Biochemist: The target is an ArnR1-like winged helix-turn-helix domain-containing protein from Nitrososphaerota.

Its sequence is: MPSSNTQENDESVSTPFLKHQYRTSFGITWDILRACMEAGIDGISVFKISQKANLSHSVVVDNCRRLTNVGIIKTNRIKKKYIFTITEKGIKFFYELEKFHDTIKEINIRY

The starting minibinder, of 64 residues, is: SSSAEDLEELLKDMKEWIVEVFKELMKKDKKGDKKSKEYIELLKELIKQWESIKKILYEEEKKQ

Folding the sequences together gives this model.
């Protein structure tokens, strides 16, 4: 678990584009999809996404429904449980989110 | 429900970050080294990535 006491830049300047006072839609989507990527073809349940992403059950359900609607994940019903798997479209989507996140992170380091 | 609308908040978040980076470039050090070419290239990458994500989302009507 990353510590919040990581060393700051010599400037000690806060990053102006990190507005994570609240869980943003980007952050929620990122955390959910990262959990799906880690689970691989086996898929992942709402409960486990909730634990890994530190999100409430209702937030996970709502966001997984939206991600299913756009074809980024697939919702499967296995033994009375909802299991989510990332699709090929979803993998492409996640990699673009990852690039965006990495670019933002690079900008933050230089500030 | 429309596919693109389902992730409208995500797209808005990303756009806001792009706008903030642009604002920082504009008001930074508008002298010799104020807008480093490196920050301009990073901004261009953010815009490309944002557009790529929109393209992926808008292709959903072809999934069937």
């Amino acid at each position: 678990m990353p510590s919040s006491n990581t060393q700051e830049n010599d400037e000690s300047v806060s990053t102006p584009f990190l507005k994570h006072q609240y869980r943003t839609s980007f952050g929620i989507t990122w955390d959910i999809l990262r959990a799906c990527m880690e689970a691989g073809i086996d898929g992942i349940s709402v409960f486990k996404i909730s634990q890994k992403a530190n999100l409430s059950h209702s937030v996970v359900v709502d966001n997984c429904r939206r991600l299913t609607n756009v074809g980024i994940i697939k919702t499967n019903r296995i033994k009375k449980k909802y299991i989510f798997t990332i699709t090929e479209k979803g993998i492409k989507f996640f990699y673009e989110l990852e690039k965006f996140h990495d670019t933002i992170k690079e900008i933050n380091i230089r500030y | 429900s429309s596919s693109a609308e389902d992730l409208e908040e995500l797209l808005k978040d990303m756009k806001e970050w792009i706008v903030e980076v642009f604002k920082e470039l504009m008001k930074k050090d508008k002298k010799g080294d104020k807008k480093s070419k490196e920050y301009i290239e990073l901004l261009k990458e953010l815009i490309k990535q944002w557009e790529s994500i929109k393209k992926i989302l808008y292709e959903e009507e072809k999934k069937q």

Where does it sit?

Structural biologist: Its two helices lie across a mostly helical surface, where target Phe26, Phe93, Leu97 and Phe100 form a hydrophobic patch bordered by charged residues. All structures and binding effects here are computed, not measured.

Biochemist: In the first trial, what's the binding outcome of Glu5Arg with Ile53Gln?

Structural biologist: A large predicted reduction. Position 5, in helix 1, makes no steady contact either way. In helix 2, Ile53 rests against target Phe93, Glu96 and Leu97, whereas glutamine keeps only Glu96, and the binder shifts. Its polar amide may suit this spot poorly, though the substitutions aren't separated.

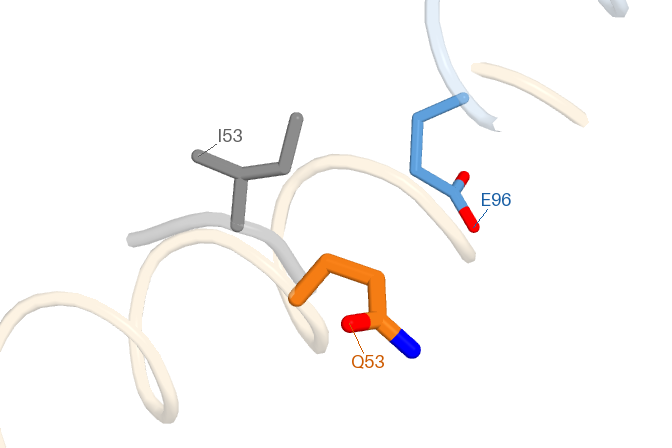
Ile53Gln beside target Glu96, with the old binder laid onto the new pose (old side chain gray, new orange, target residues blue). Here and below, any dashes link polar atoms that lie close in one sampled model; only those that persist from model to model count as bonds in the text.

Biochemist: Could Ser1Pro with Ile18Val weaken the interaction?

Structural biologist: Unlikely; it's predicted to stay similar. The terminal Ser1 only grazes target Asn69, and proline has no steady partner. In helix 1, valine still reaches target Phe100, so the smaller hydrophobic side chain seems sufficient. Neither is kept.

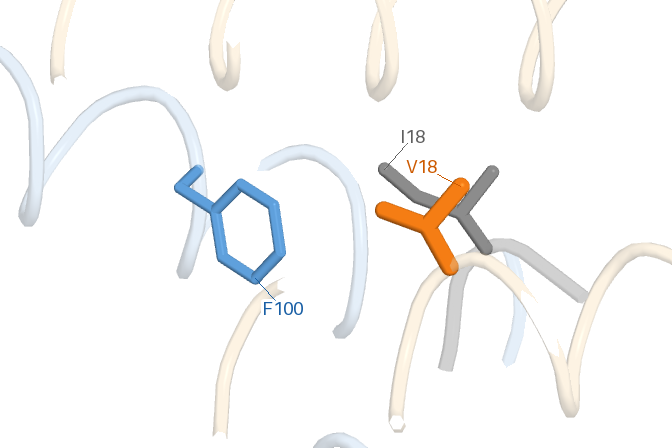
Ile18Val beside target Phe100.

Biochemist: Good or bad for binding: Leu46Asp with Leu57Val?

Structural biologist: Very bad, as modelled. In helix 2, Leu46 nestles against target Phe100, Thr103 and Ile104, and Leu57 against Phe93. The variant can't be placed reliably. Burying aspartate's charge is a plausible cause, but shortening residue 57 may contribute.

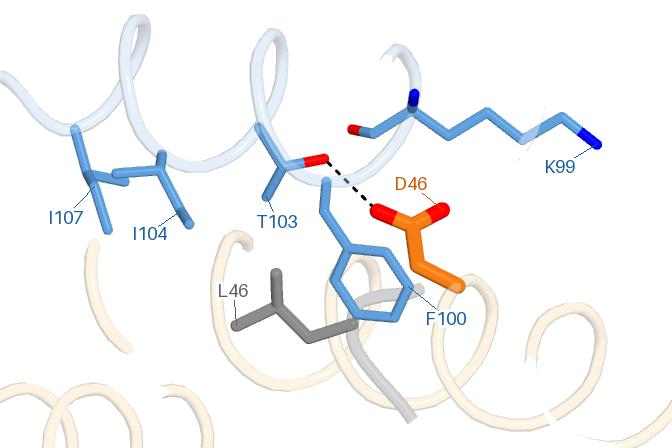
Leu46Asp with target Phe100, Thr103 and Ile104.

Biochemist: Consider Ser3Asp with Asp6Asn. Does the pair raise, lower or preserve binding?

Structural biologist: It's expected to preserve it. Early in helix 1, residue 3 still hydrogen-bonds to target Asn69 but leaves Val70. Residue 6 stays against target Arg66, losing that salt bridge and its hydrogen bond to Asn69. Those links appear dispensable here. The parent sequence stands.

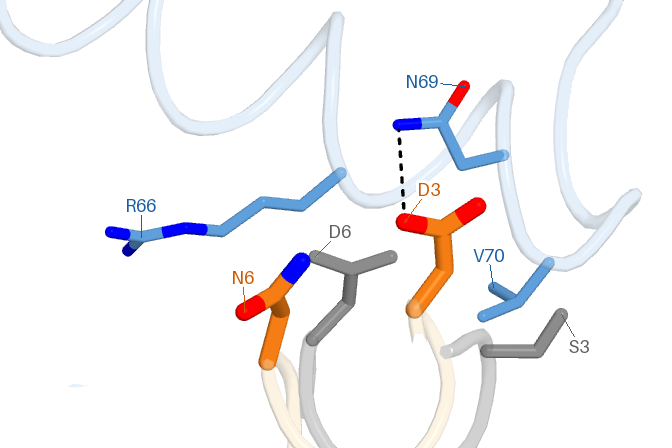
Ser3Asp and Asp6Asn with target Arg66, Asn69 and Val70.

Biochemist: Is binding gained or reduced with Ser1Ala and Ile56Met?

Structural biologist: Reduced, in the prediction. Residue 1 brushes target Asn69 either way. Ile56, in helix 2, lies against target Lys89, Lys92 and Phe93; methionine loses Lys89, and the binder moves. A longer, flexible chain may fit less neatly.

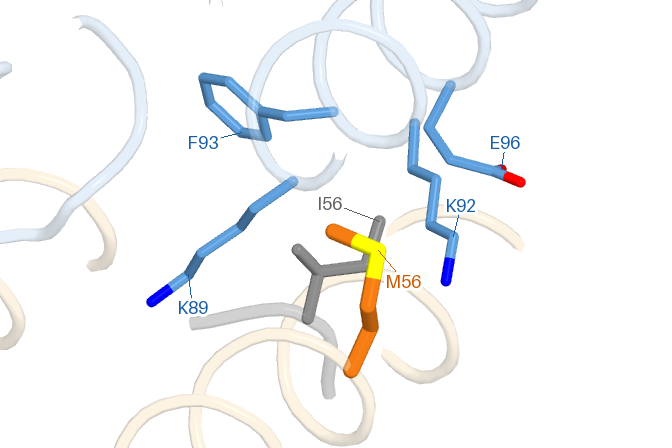
Ile56Met with target Lys89, Lys92 and Phe93.

Biochemist: Sort Ile56Val alone: stronger binder, weaker binder or no change.

Structural biologist: No real change is predicted, and it isn't kept. Valine retains target Lys92 and Phe93 but loses Lys89, which gains a hydrogen bond from binder Glu59's backbone. Branching near the backbone, as in isoleucine, may be enough in this pose.

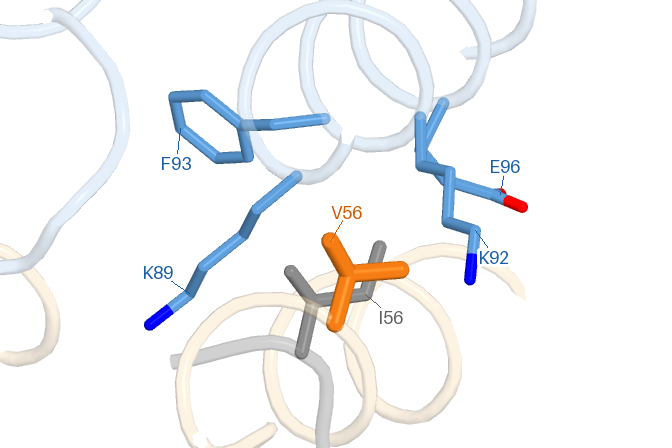
Ile56Val with target Lys89, Lys92 and Phe93.

Biochemist: What's the outcome of Glu9Lys with Ile56Leu?

Structural biologist: A reduction in predicted binding. Glu9, in helix 1, only skims target Ser25, whereas lysine brings a positive charge against target Arg66. Leu56 keeps target Lys92 and Phe93 but loses Lys89. Repulsion, altered branching or both could be responsible.

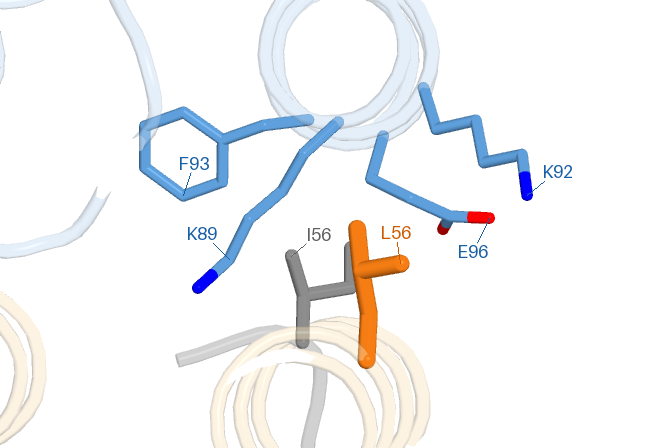
Ile56Leu with target Lys89, Lys92 and Phe93.

Biochemist: Could Met14Ile with Gln49Leu weaken the interaction?

Structural biologist: Unlikely; computed binding stays similar. In helix 1, residue 14 keeps target Phe26 and trades Leu97 and Phe100 for Phe93. In helix 2, Leu49 still touches target Phe100, but loses Lys99 and glutamine's hydrogen bonds to Thr103 and the Phe100 backbone. Hydrophobic contact may compensate. Neither substitution is retained.

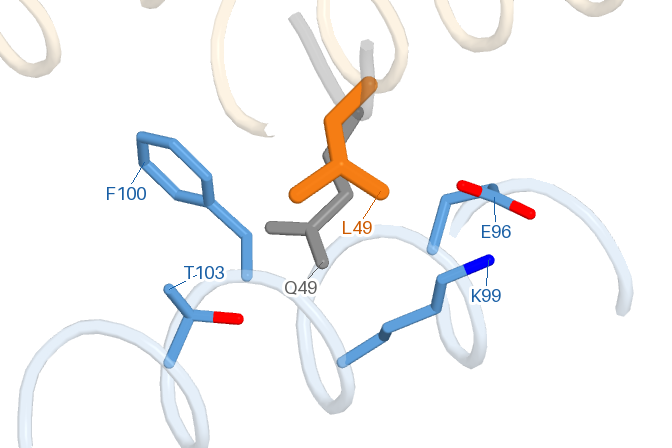
Gln49Leu with target Lys99, Phe100 and Thr103.

Biochemist: Good or bad for binding: Glu20Arg with Glu60Ala?

Structural biologist: Good, by prediction, and both enter the parent sequence. Position 20, in helix 1, has no steady contact before or after. Late in helix 2, Glu60 hardly reaches target Val70 and Lys89, while alanine settles against Lys89. Its small size and helix preference may help, but neither substitution can be credited alone.

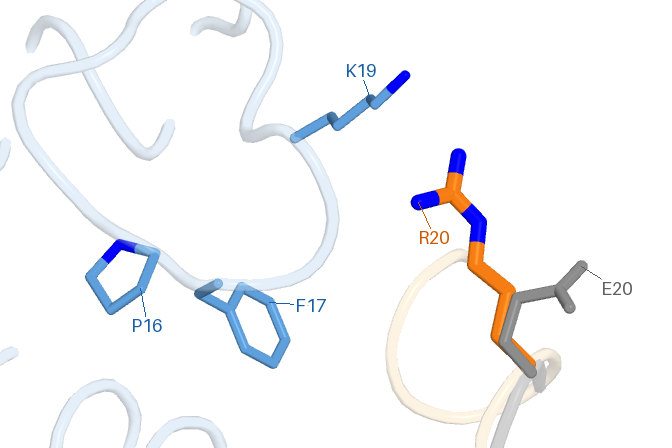
Glu20Arg with target Pro16, Phe17 and Lys19.

Biochemist: Consider Ile53Arg. Does it raise, lower or preserve binding?

Structural biologist: It raises predicted binding and joins the parent sequence. Arginine keeps target Phe93 and Glu96 while giving up Leu97. Its long stem can cover a ring, and its charge may suit the nearby glutamate. The binder also shifts: its Glu9 replaces Asp6 in the salt bridge to target Arg66, its Met14 reaches Phe93, and its Trp17 hydrogen-bonds to Ser25. The benefit may therefore be spread across the interface.

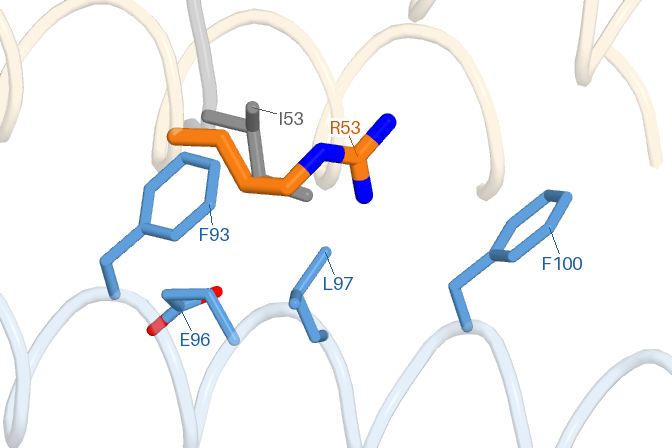
Ile53Arg with target Phe93, Glu96 and Leu97.

Biochemist: Is binding gained or reduced with Arg53Gln?

Structural biologist: Greatly reduced, as modelled. Glutamine still touches target Phe93 and Glu96, even hydrogen-bonding to the latter's backbone, so local contacts don't explain it. Losing the charge may matter, as may binder Trp17's separation from target Ser25 and Leu97.

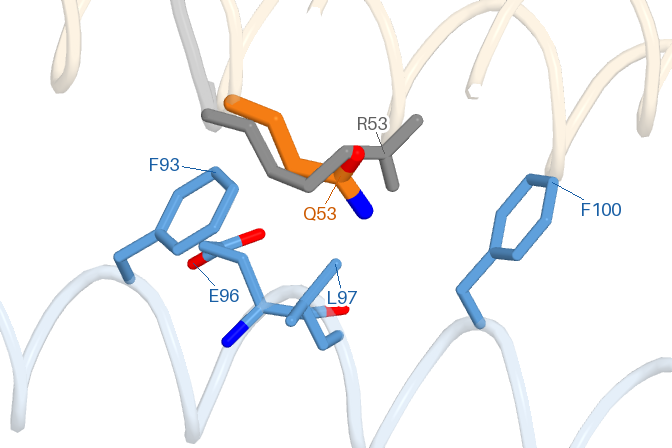
Arg53Gln with target Phe93, Glu96 and Leu97.

Biochemist: Where does Val21Leu belong: stronger, weaker or unchanged?

Structural biologist: Far weaker, in the prediction. Val21, in helix 1, tucks among target Phe100, Ile109 and Tyr111. With leucine, no dependable arrangement emerges. Both are hydrophobic, so the space may be too tight for the larger side chain.

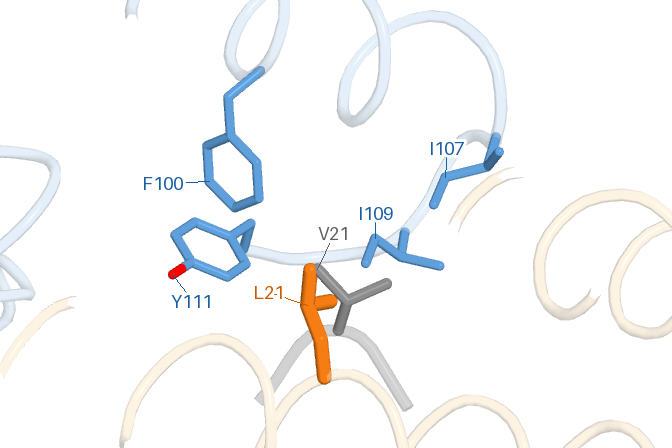
Val21Leu laid onto the earlier pose, with target Phe100, Ile109 and Tyr111.

Biochemist: What's the outcome of Ile56Val on the present parent sequence?

Structural biologist: A large reduction in expected binding. Ile56 now meets target Lys89, Lys92, Phe93 and Glu96. Valine holds none steadily, and binder Arg53 loses target Phe93. The shifted pose apparently needs isoleucine's extra reach, so a substitution tolerated in one background can be costly in another.

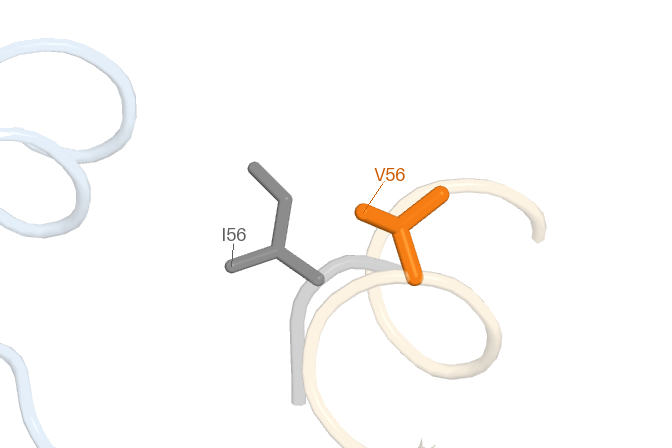
Ile56Val, with the old binder laid onto the new pose and no target residue near enough to draw.

Biochemist: Could Glu38Arg weaken the interaction?

Structural biologist: Yes, it's predicted to weaken it greatly. This helix 2 position has no steady target contact in either form. Elsewhere, binder Met14 trades target Phe93 for Phe26, and binder Trp17 leaves Ser25. The charge reversal may act indirectly, but the contacts don't show how.

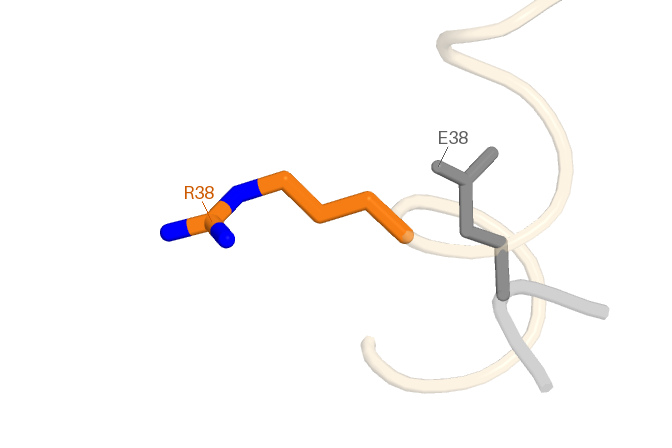
Glu38Arg, with no target residue near enough to draw.

Biochemist: Good or bad for binding: Arg20Ala with Lys28Gly?

Structural biologist: Very bad, by prediction. In the parent's helix 1, Arg20 now rests on target Thr24 and Tyr111, and Lys28 hydrogen-bonds to target Asn108's backbone. The variant has no trustworthy placement. Short replacements probably forfeit these loop contacts, and glycine may loosen the helix.

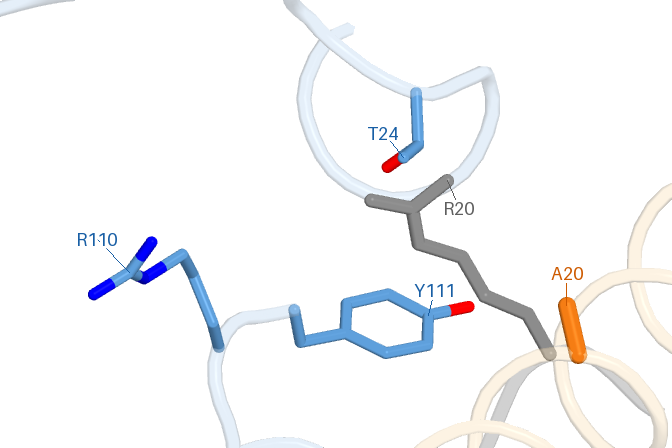
Arg20Ala laid onto the earlier pose, with target Thr24, Arg110 and Tyr111.

Biochemist: Consider Lys63Glu. Does it raise, lower or preserve binding?

Structural biologist: It sharply lowers computed binding. Neither residue steadily touches the target from this end of helix 2. Binder Trp17 loses target Ser25 and Leu97, but nothing local explains why.

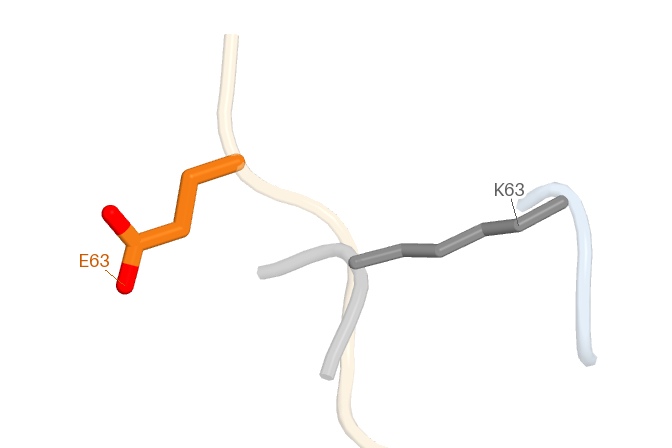
Lys63Glu, with the old binder laid onto the new pose and no target residue near enough to draw.

Biochemist: Which design is best overall?

Structural biologist: The one carrying Glu20Arg, Ile53Arg and Glu60Ala. It's predicted to bind far better than the start, with a confidently modelled interface.

Its sequence is: SSSAEDLEELLKDMKEWIVRVFKELMKKDKKGDKKSKEYIELLKELIKQWESRKKILYEAEKKQ

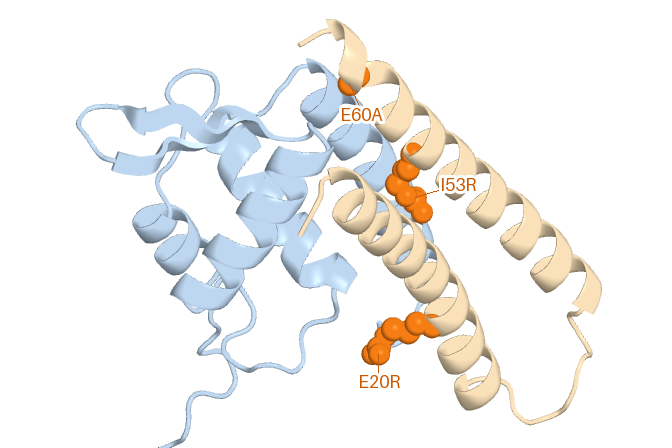
The final complex, with the target pale blue, the binder pale orange and the Glu20Arg, Ile53Arg and Glu60Ala side chains as orange spheres.

Biochemist: What does this target want from a binder?

Structural biologist: The predictions favor a closely fitted hydrophobic face: binder Met14, Ile56 and Leu57 on target Phe93, and binder Trp17, Val21 and Leu46 on target Phe100. Shape matters, with valine preferred at 21 and isoleucine at 56. Around that face, they favor binder Arg53 beside target Glu96, acidic residues at 9 and 59 facing target Arg66 and Lys92, and long side chains at 20 and 28 reaching the target's loops.

They argue against glutamine at 53, leucine at 21, valine at 56 in the final pose, and charge reversals at 38 and 63, although those two positions make no steady contact. Less certainly, since the trials pair them with other substitutions, they also disfavor aspartate at 46, lysine at 9, and methionine or leucine at 56.